# Reshaping a minibinder against CheD

Let's begin with a cysteine. It sits in a loop of our target, CheD from Vibrio caribbeanicus, just after a glycine and a serine, and our 90-residue minibinder is modelled lying across it.

Here is the target: MSKIYVPIGEYRVGNSKDVLHALLGSCVGVAILCAKKDVYGLAHCLLPSAECGQSSGDSRYVDRAIYALLDEMKLLAHEYKYANAVIAGGGNMTMPESTESNKLIGDANVREAEACLNKLGIHISHKDTLGMEGRKMIVYGLDNSCEIQMISRNSAS

And here is the starting binder: MEEEEEEDLEERKEKLDGFMEKLFEKYFGKLKRKFGPNYSLSDFRKEMEEIKDAMEEVAEEHGISKEDLNELKAIVQQKASEEFIEIIDQ

Here is the predicted structure of the unmutated complex.
């Protein structure tokens, strides 16, 4: 079993022997799981979409990262029906609680991820997004599963 | 034929590296050291606001564009969030 950390703005691909993980504040984590092809991916996206004239292929952007991840997973469009996606993160750990949604980059990241996956016809099986706390996102290749842990200070230990 | 000049990537990277180095030295490192058992998410948010204000100040000194500043704010808040998560997950 190999545990693979996915850094900010990057993505990683693994198989049933791998565990992929990321820590999420305002970043959105997009996991794509395809047991049929024994391939699993996790993208750790910082920004929602690239503006015209921005660096192409920049996987910090949600709209770029999802396509790059699918290409690295070697999933063709007719195979998207065999995959499912999990979206996590996009939380507000750093802005006041009253901050409007249109000023929260996490909200924008989540909306872009949903829009992109829906456009591609990839089923979103689970979402654990937004809110005020951080998350750990963990893809277990062996189990074809994704765990999302809400991280909060625990004073009971 | 003319070559459309994109911003010089090396020059832009040098500006951003200098900005991040100054920011870490003066502000971000101090913030991490406050992460103790009584440090709340509310405390974290207040200090992140101060860091963002400081980032605006330093950005003017380094000639950082508003677009680059917004991208840097995103990475700083995510990095700070990861440090906070790692500490409280223990």
């Amino acid at each position: 079993m190999s545990k693979i950390y996915v850094p900010i703005g990057e993505y990683r691909v693994g198989n049933s022997k791998d565990v992929l993980h990321a820590l999420l504040g305002s970043c959105v984590g997009v996991a794509i799981l395809c047991a049929k092809k024994d391939v699993y991916g996790l993208a750790h996206c910082l920004l929602p979409s690239a503006e015209c004239g921005q660096s192409s292929g920049d996987s910090r952007y949600v709209d770029r990262a999802i396509y790059a991840l699918l290409d690295e997973m070697k999933l063709l469009a007719h195979e998207y029906k065999y995959a499912n996606a999990v979206i996590a993160g996009g939380g507000n750990m750093t802005m006041p609680e009253s901050t409007e949604s249109n000023k929260l980059i996490g909200d924008a990241n989540v909306r872009e991820a949903e829009a992109c996956l829906n456009k591609l016809g990839i089923h979103i099986s689970h979402k654990d997004t937004l809110g005020m706390e951080g998350r750990k996102m963990i893809v277990y290749g062996l189990d074809n599963s994704c765990e999302i842990q809400m991280i909060s200070r625990n004073s009971a230990s | 034929m003319e070559e459309e000049e994109e911003e010089d990537l090396e020059e832009r990277k040098e500006k951003l590296d200098g900005f991040m180095e100054k920011l870490f030295e003066k502000y971000f490192g101090k913030l991490k050291r406050k992460f103790g058992p009584n440090y709340s998410l509310s405390d974290f948010r207040k200090e992140m606001e101060e860091i963002k204000d400081a980032m605006e100040e330093v950005a003017e000194e380094h000639g950082i564009s508003k677009e680059d500043l917004n991208e840097l704010k995103a990475i700083v808040q995510q990095k700070a969030s990861e440090e906070f998560i790692e500490i409280i997950d223990q």

The binder's third helix runs past the target's Cys27, while its second helix meets the target loop carrying Met93 and Thr94. Every structure and every shift in binding I describe is computed, and none has been checked by measurement. Each mutant is made from the current lead, the best design so far, and compared with it.

## E67D/E71Q

My guess, from the prediction, is that E67D/E71Q leaves binding about unchanged. In the binder's third helix, Glu67 starts near a like charge, the target's Glu51, while Glu71 rests against target Leu47 and forms a salt bridge with Arg60.

The mutant docks differently. Both new side chains meet target Met95, and Gln71 also touches target Leu104 and Ile105 and hydrogen-bonds to the backbone of Lys103 and Ile105. One arrangement seems to substitute for the other, and we keep the starting design.

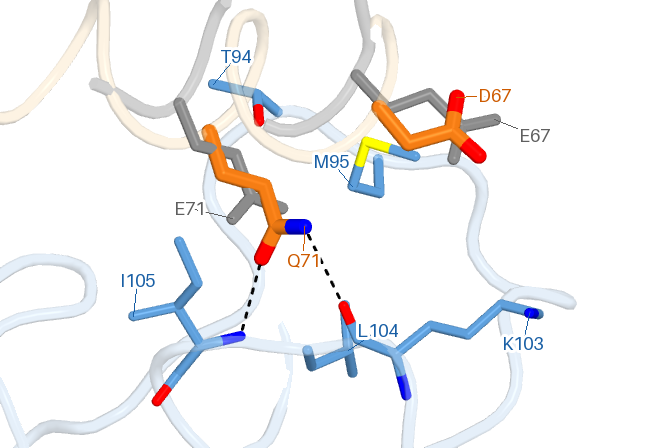
E67D/E71Q near target Met95, Lys103, Leu104 and Ile105, with the old binder laid onto the new pose, old side chains in gray, new ones in orange and target residues in blue. In every panel, a dashed line is a polar contact in that particular model; the text follows the consensus of the predictions, so the two can differ.

## R45I/D89E

Predicted affinity following R45I/D89E falls far below that of the current lead. Arg45, in the binder's second helix, ordinarily hydrogen-bonds to the target backbone at Asn92, Met93, Met95 and Met132, and pairs with Glu97. The binder's Asp89 pairs with target Lys136.

The mutant cannot be placed reliably. Glutamate keeps aspartate's charge, whereas an isoleucine side chain donates no hydrogen bonds, so I suspect the arginine is the greater loss, though the pair cannot establish that.

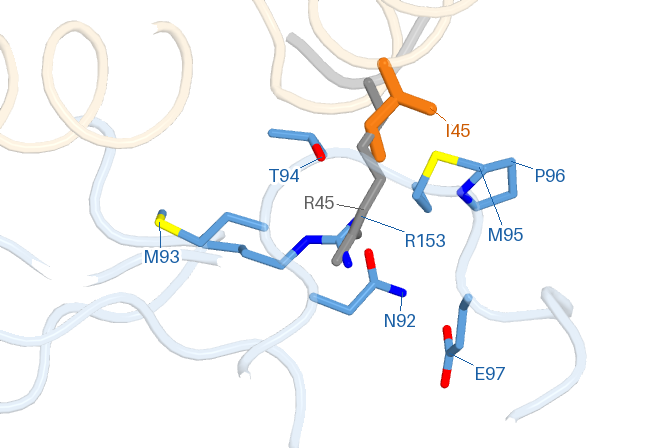
R45I beside the target loop from Asn92 to Glu97.

## L41Q/E67R

From what the model says, L41Q/E67R likely enhances binding. In the binder's second helix, Leu41 lies against target Met93, while Gln41 only grazes Met93 and Met132. At binder position 67, arginine turns a like-charge encounter with target Glu51 into a salt bridge. That reversal is an appealing explanation, but neither replacement is tested alone. Both go into the current lead.

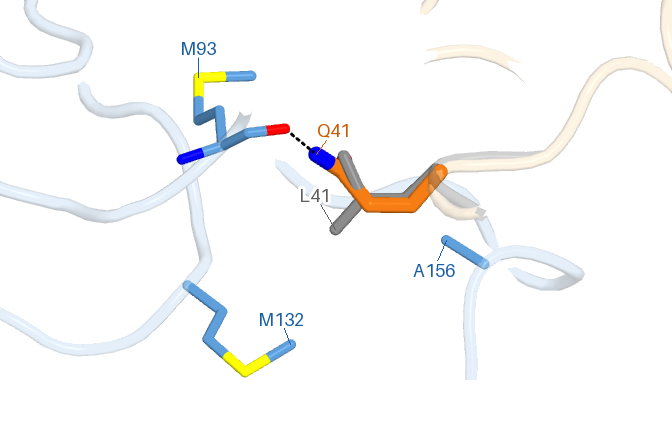
L41Q beside target Met93, Met132 and Ala156.

## R45E/E82A

What happens to predicted binding with R45E/E82A is that it goes down sharply. In the current lead, Arg45 hydrogen-bonds to the backbone of target Asn92 and Met95. Glu82, on the binder's third helix, hydrogen-bonds to target Tyr5 and leans on Ile8 and Leu23.

No convincing docking emerges for the mutant. Glutamate is a poor partner for backbone carbonyls, and alanine has no polar group to offer the tyrosine, so either replacement could contribute.

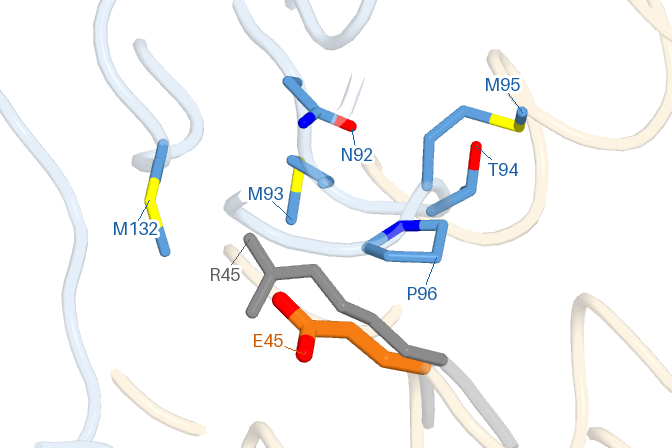
R45E laid onto the earlier design's pose, with target Asn92 through Pro96 and Met132.

## I87S

Once I87S is introduced, the design is predicted to become a tighter binder. Near the end of its third helix, Ile87 hardly reaches target Arg153, whereas Ser87 hydrogen-bonds to that arginine. Notice that the bond uses the binder's backbone, so perhaps the smaller side chain simply allows a closer approach. Ser87 joins the current lead.

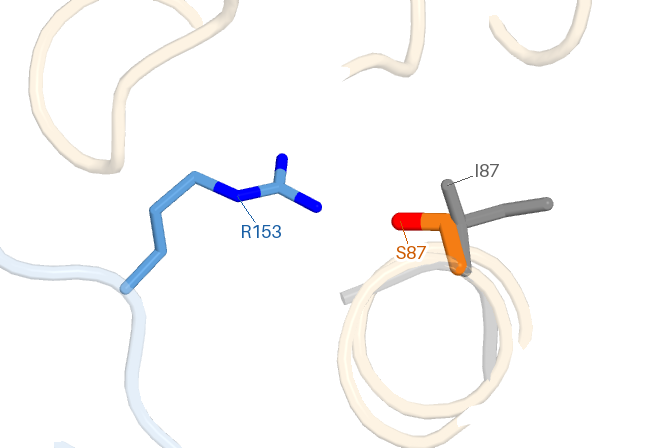
I87S beside target Arg153.

## Y39W/K52E

Going by the computation, my guess is that Y39W/K52E weakens binding. In a binder loop, Trp39 keeps the backbone hydrogen bond that Tyr39 makes to target Arg153. On the second helix, Lys52 hydrogen-bonds to target Thr94 and lies along Met95, but Glu52 merely brushes that methionine. The binder's Gln77 also loses its hydrogen bonds to target Ser26 and Thr94.

The new negative charge may unsettle this polar patch, although I cannot exclude a cost from the bulky tryptophan. We keep neither.

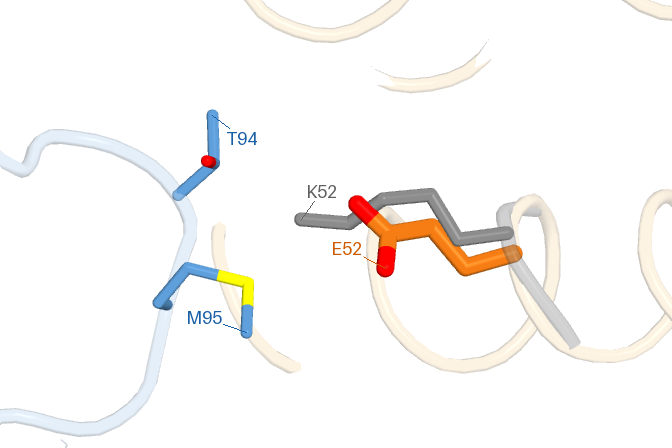
K52E beside target Thr94 and Met95.

## F44L/F84Y

Relative to the current lead, modelled affinity is roughly maintained following F44L/F84Y. Phe44, in the binder's second helix, covers target Met93 and Thr94, while leucine reaches only Thr94. On the third helix, Tyr84 meets target Met93 as Phe84 does.

Nearby, binder Arg45 gains contacts with target Asn92 and Glu97, while binder Lys52 loses its hydrogen bond to Thr94, and binder Gln77 its bond to Ser26 and packing against Thr94. These shifts may offset one another, and the lead stands.

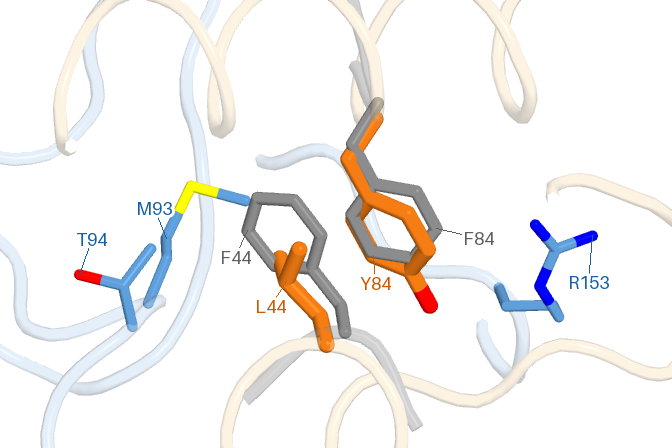
F44L/F84Y with target Met93, Thr94 and Arg153.

## A74V/I75F

The model suggests that A74V/I75F likely has little effect on binding. These neighbours on the binder's third helix both sit against target Leu46. Valine extends that contact to target Leu47 and Ile105, and phenylalanine to Ile8. However, the hydrogen bonds from binder Lys52 and Gln77 to target Thr94 and Ser26, respectively, disappear. The patch appears to accommodate larger hydrophobic groups without rewarding them, so the lead is unchanged.

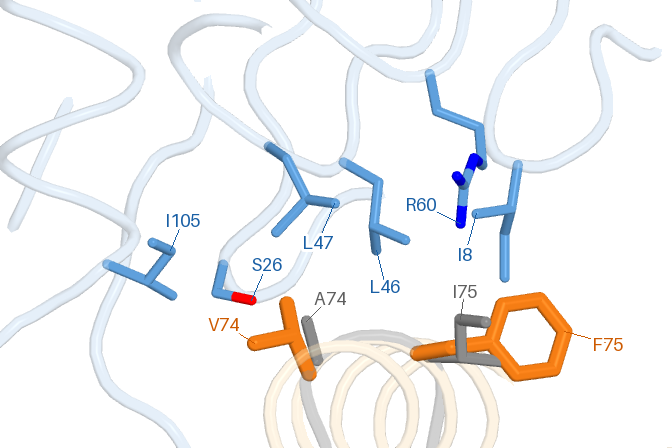
A74V/I75F among target Ile8, Leu46, Leu47 and Ile105.

## M48N/Q78L

With M48N/Q78L, what happens to computed binding is that it drops a long way. Look at Gln78 in the current lead's third helix. It nestles against target Ile8 and our cysteine, Cys27, hydrogen-bonding to His44 and to the backbone of Leu23, Gly25, Ser26 and Cys27.

Leucine has similar bulk but no amide, which plausibly explains why the mutant finds no dependable placement. Still, binder Met48 normally rests on target Thr94, and shortening it to asparagine may also hurt.

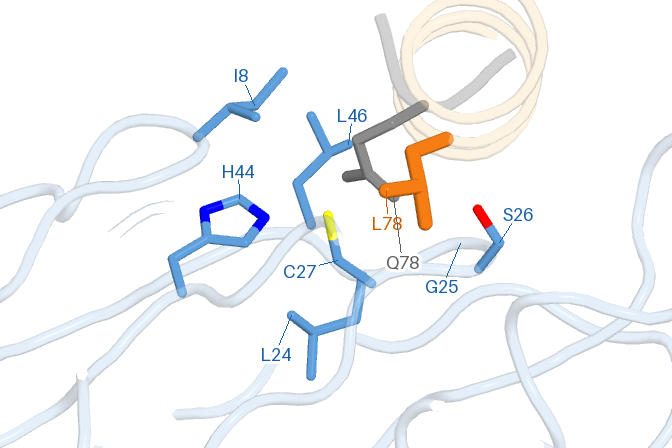
Q78L laid onto the earlier design's pose, near target Gly25, Ser26, Cys27 and His44.

## Q41L/Q78G

Once Q41L/Q78G is introduced, we have what is predicted to be a far weaker binder. In the current lead, Gln41 hydrogen-bonds to the backbone of target Met93, which the restored leucine's side chain cannot do. Glycine removes the entire side chain that engages the target's cysteine loop, and it tends to destabilize helices. The mutant's docking is uncertain, but since the starting design docks with Leu41, I lean toward Q78G as the main cause.

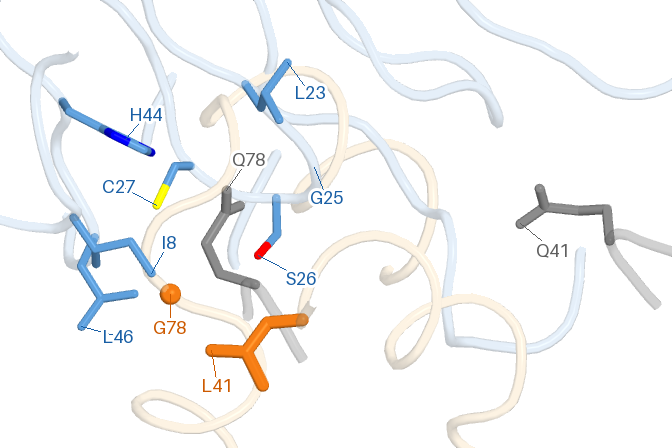
Q41L/Q78G laid onto the earlier design's pose, with target Leu23, Ser26, Cys27 and His44.

## Q78T/E82A

My guess, on the modelled evidence, is that Q78T/E82A greatly weakens binding. Again there is no trustworthy complex to inspect. Threonine is polar, but probably too short to span the target's cysteine loop and His44 as glutamine does. Alanine also removes the binder carboxylate that bonds to target Tyr5, so we cannot divide the blame.

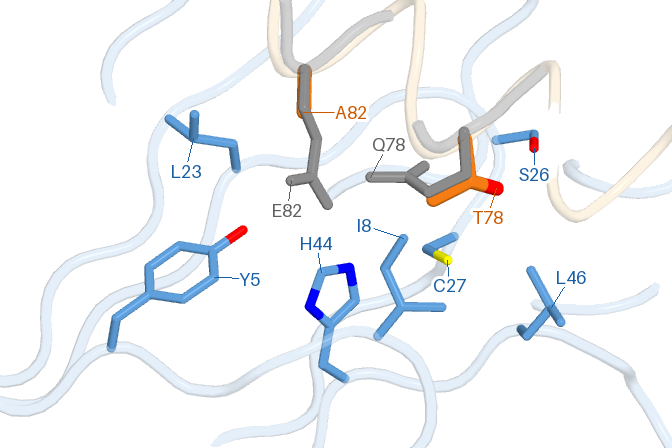
Q78T/E82A laid onto the earlier design's pose, with target Tyr5, Ile8, Cys27 and His44.

## I75T

Following I75T, expected affinity holds at about the level of the current lead. The binder's Ile75 rests on target Leu46, and the smaller, more polar threonine scarcely reaches it. That hydrophobic contact appears to contribute little. The lead keeps isoleucine.

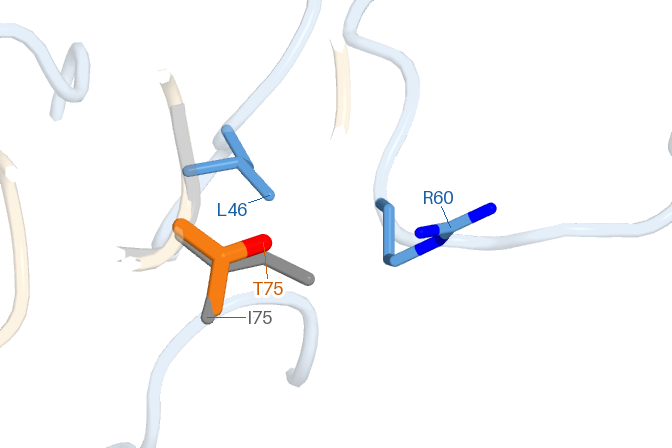
I75T beside target Leu46 and Arg60.

## I75V

From what the model says, I75V likely makes no real difference to binding. Valine stays hydrophobic but, being one carbon smaller, only skims target Leu46. Taken with threonine and phenylalanine, this suggests that binder position 75 is tolerant. Again the lead stands.

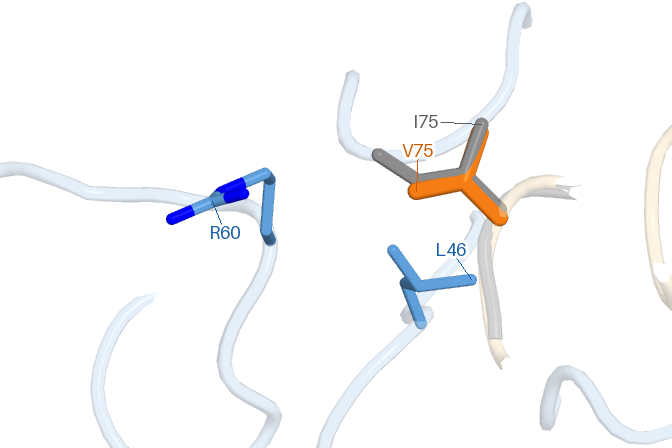
I75V beside target Leu46 and Arg60.

## E71Q

What happens to predicted binding with E71Q is that it more or less stays put. The binder's Glu71 touches target Leu47, hydrogen-bonds to Tyr61 and pairs with Arg60. Glutamine gives up only the salt bridge. I infer that the charge is dispensable, perhaps because water competes for such pairings. The lead retains Glu71.

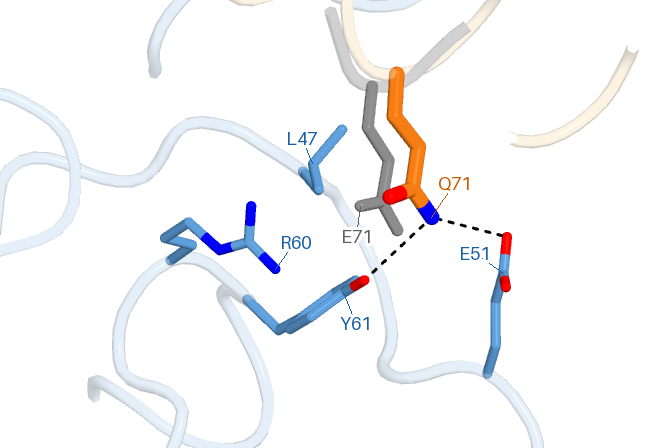
E71Q among target Leu47, Glu51, Arg60 and Tyr61.

## K52L/D89L

Once K52L/D89L is introduced, the design becomes a tighter binder in the prediction. Leu52 gives up lysine's hydrogen bond to target Thr94 and makes only glancing contact with Thr94 and Met95. At the end of the binder's third helix, Leu89 loses aspartate's salt bridge to target Lys136 but stays against Ile151. Binder Gln77 also loses its bond to target Ser26.

These contacts do not explain the gain. Leucine may suit the hydrophobic Ile151 better, but neither replacement is isolated. Both enter the current lead.

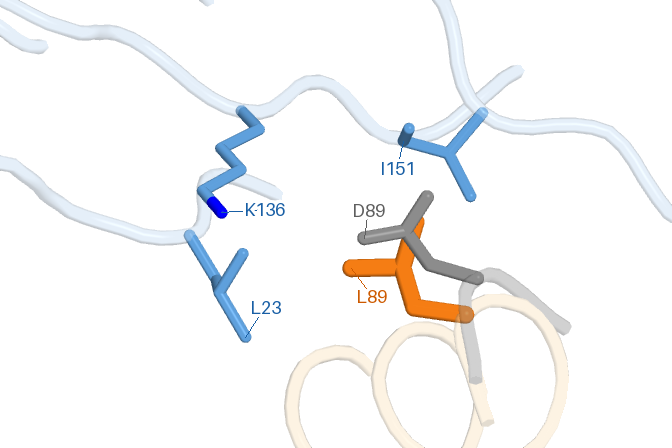
D89L among target Leu23, Lys136 and Ile151.

## N70Y

My guess from the model is that N70Y leaves binding essentially unchanged. Asn70, on the binder's third helix, has no consistent partner on the target. Tyrosine reaches target Leu47 and Ile105, and binder Ala74 now touches Leu47 too. As with A74V/I75F, extra contact here brings no evident benefit, and the lead stays as it is.

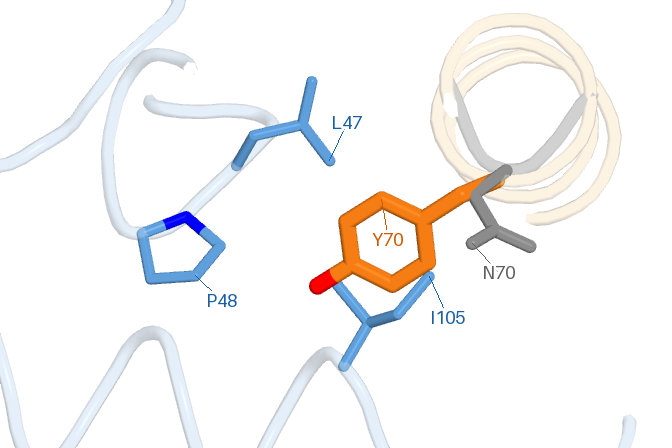
N70Y beside target Leu47, Pro48 and Ile105.

## L41Q/K52L/E67R/I87S/D89L

Together, these replacements give the best design overall, with a confidently modelled interface and predicted binding far better than at the start.

Here is its sequence: MEEEEEEDLEERKEKLDGFMEKLFEKYFGKLKRKFGPNYSQSDFRKEMEEILDAMEEVAEEHGISKRDLNELKAIVQQKASEEFIESILQ

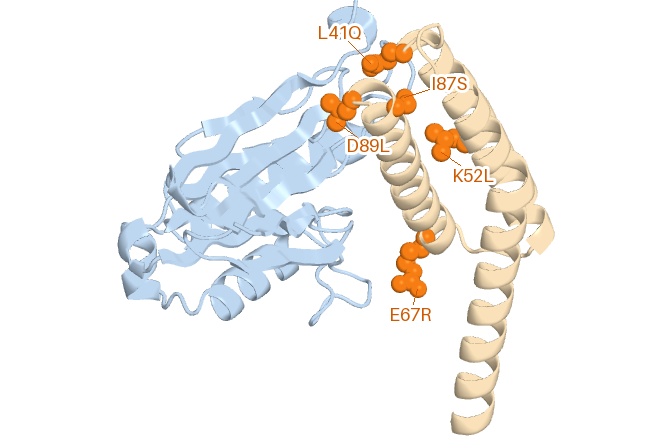
The whole final complex, with the target in pale blue, the binder in pale orange and side chains that differ from the start as orange spheres.

So what does CheD want from a binder? The predictions favor glutamine at binder position 78, bonding to the target's cysteine loop and His44, and arginine at 45, bonding to the backbone around target Met93. They also favor keeping glutamate at 82, facing target Tyr5. Every mutant that disturbs these positions fares far worse, although always with a second replacement present.

Around them, the favored design sets hydrophobic Phe44, Met48 and Phe84 against the target's Met93 and Thr94 loop, with binder Gln77 bonding to Thr94, and places Ile85, Ile88 and Leu89 against target Ile151. Serine at 87 helps on its own, while Gln41 with Arg67, and Leu52 with Leu89, help as pairs. The new contacts of Arg67 and Ser87 are not evident in the final complex, so hold those explanations loosely.

Finally, the predictions argue against stripping hydrogen-bond donors from binder positions 45 and 78, and suggest caution with negative charge at 52 and 67. They give little reason to add bulk at 70, 74 or 75, where the target accepts more contact without any clear gain in expected binding.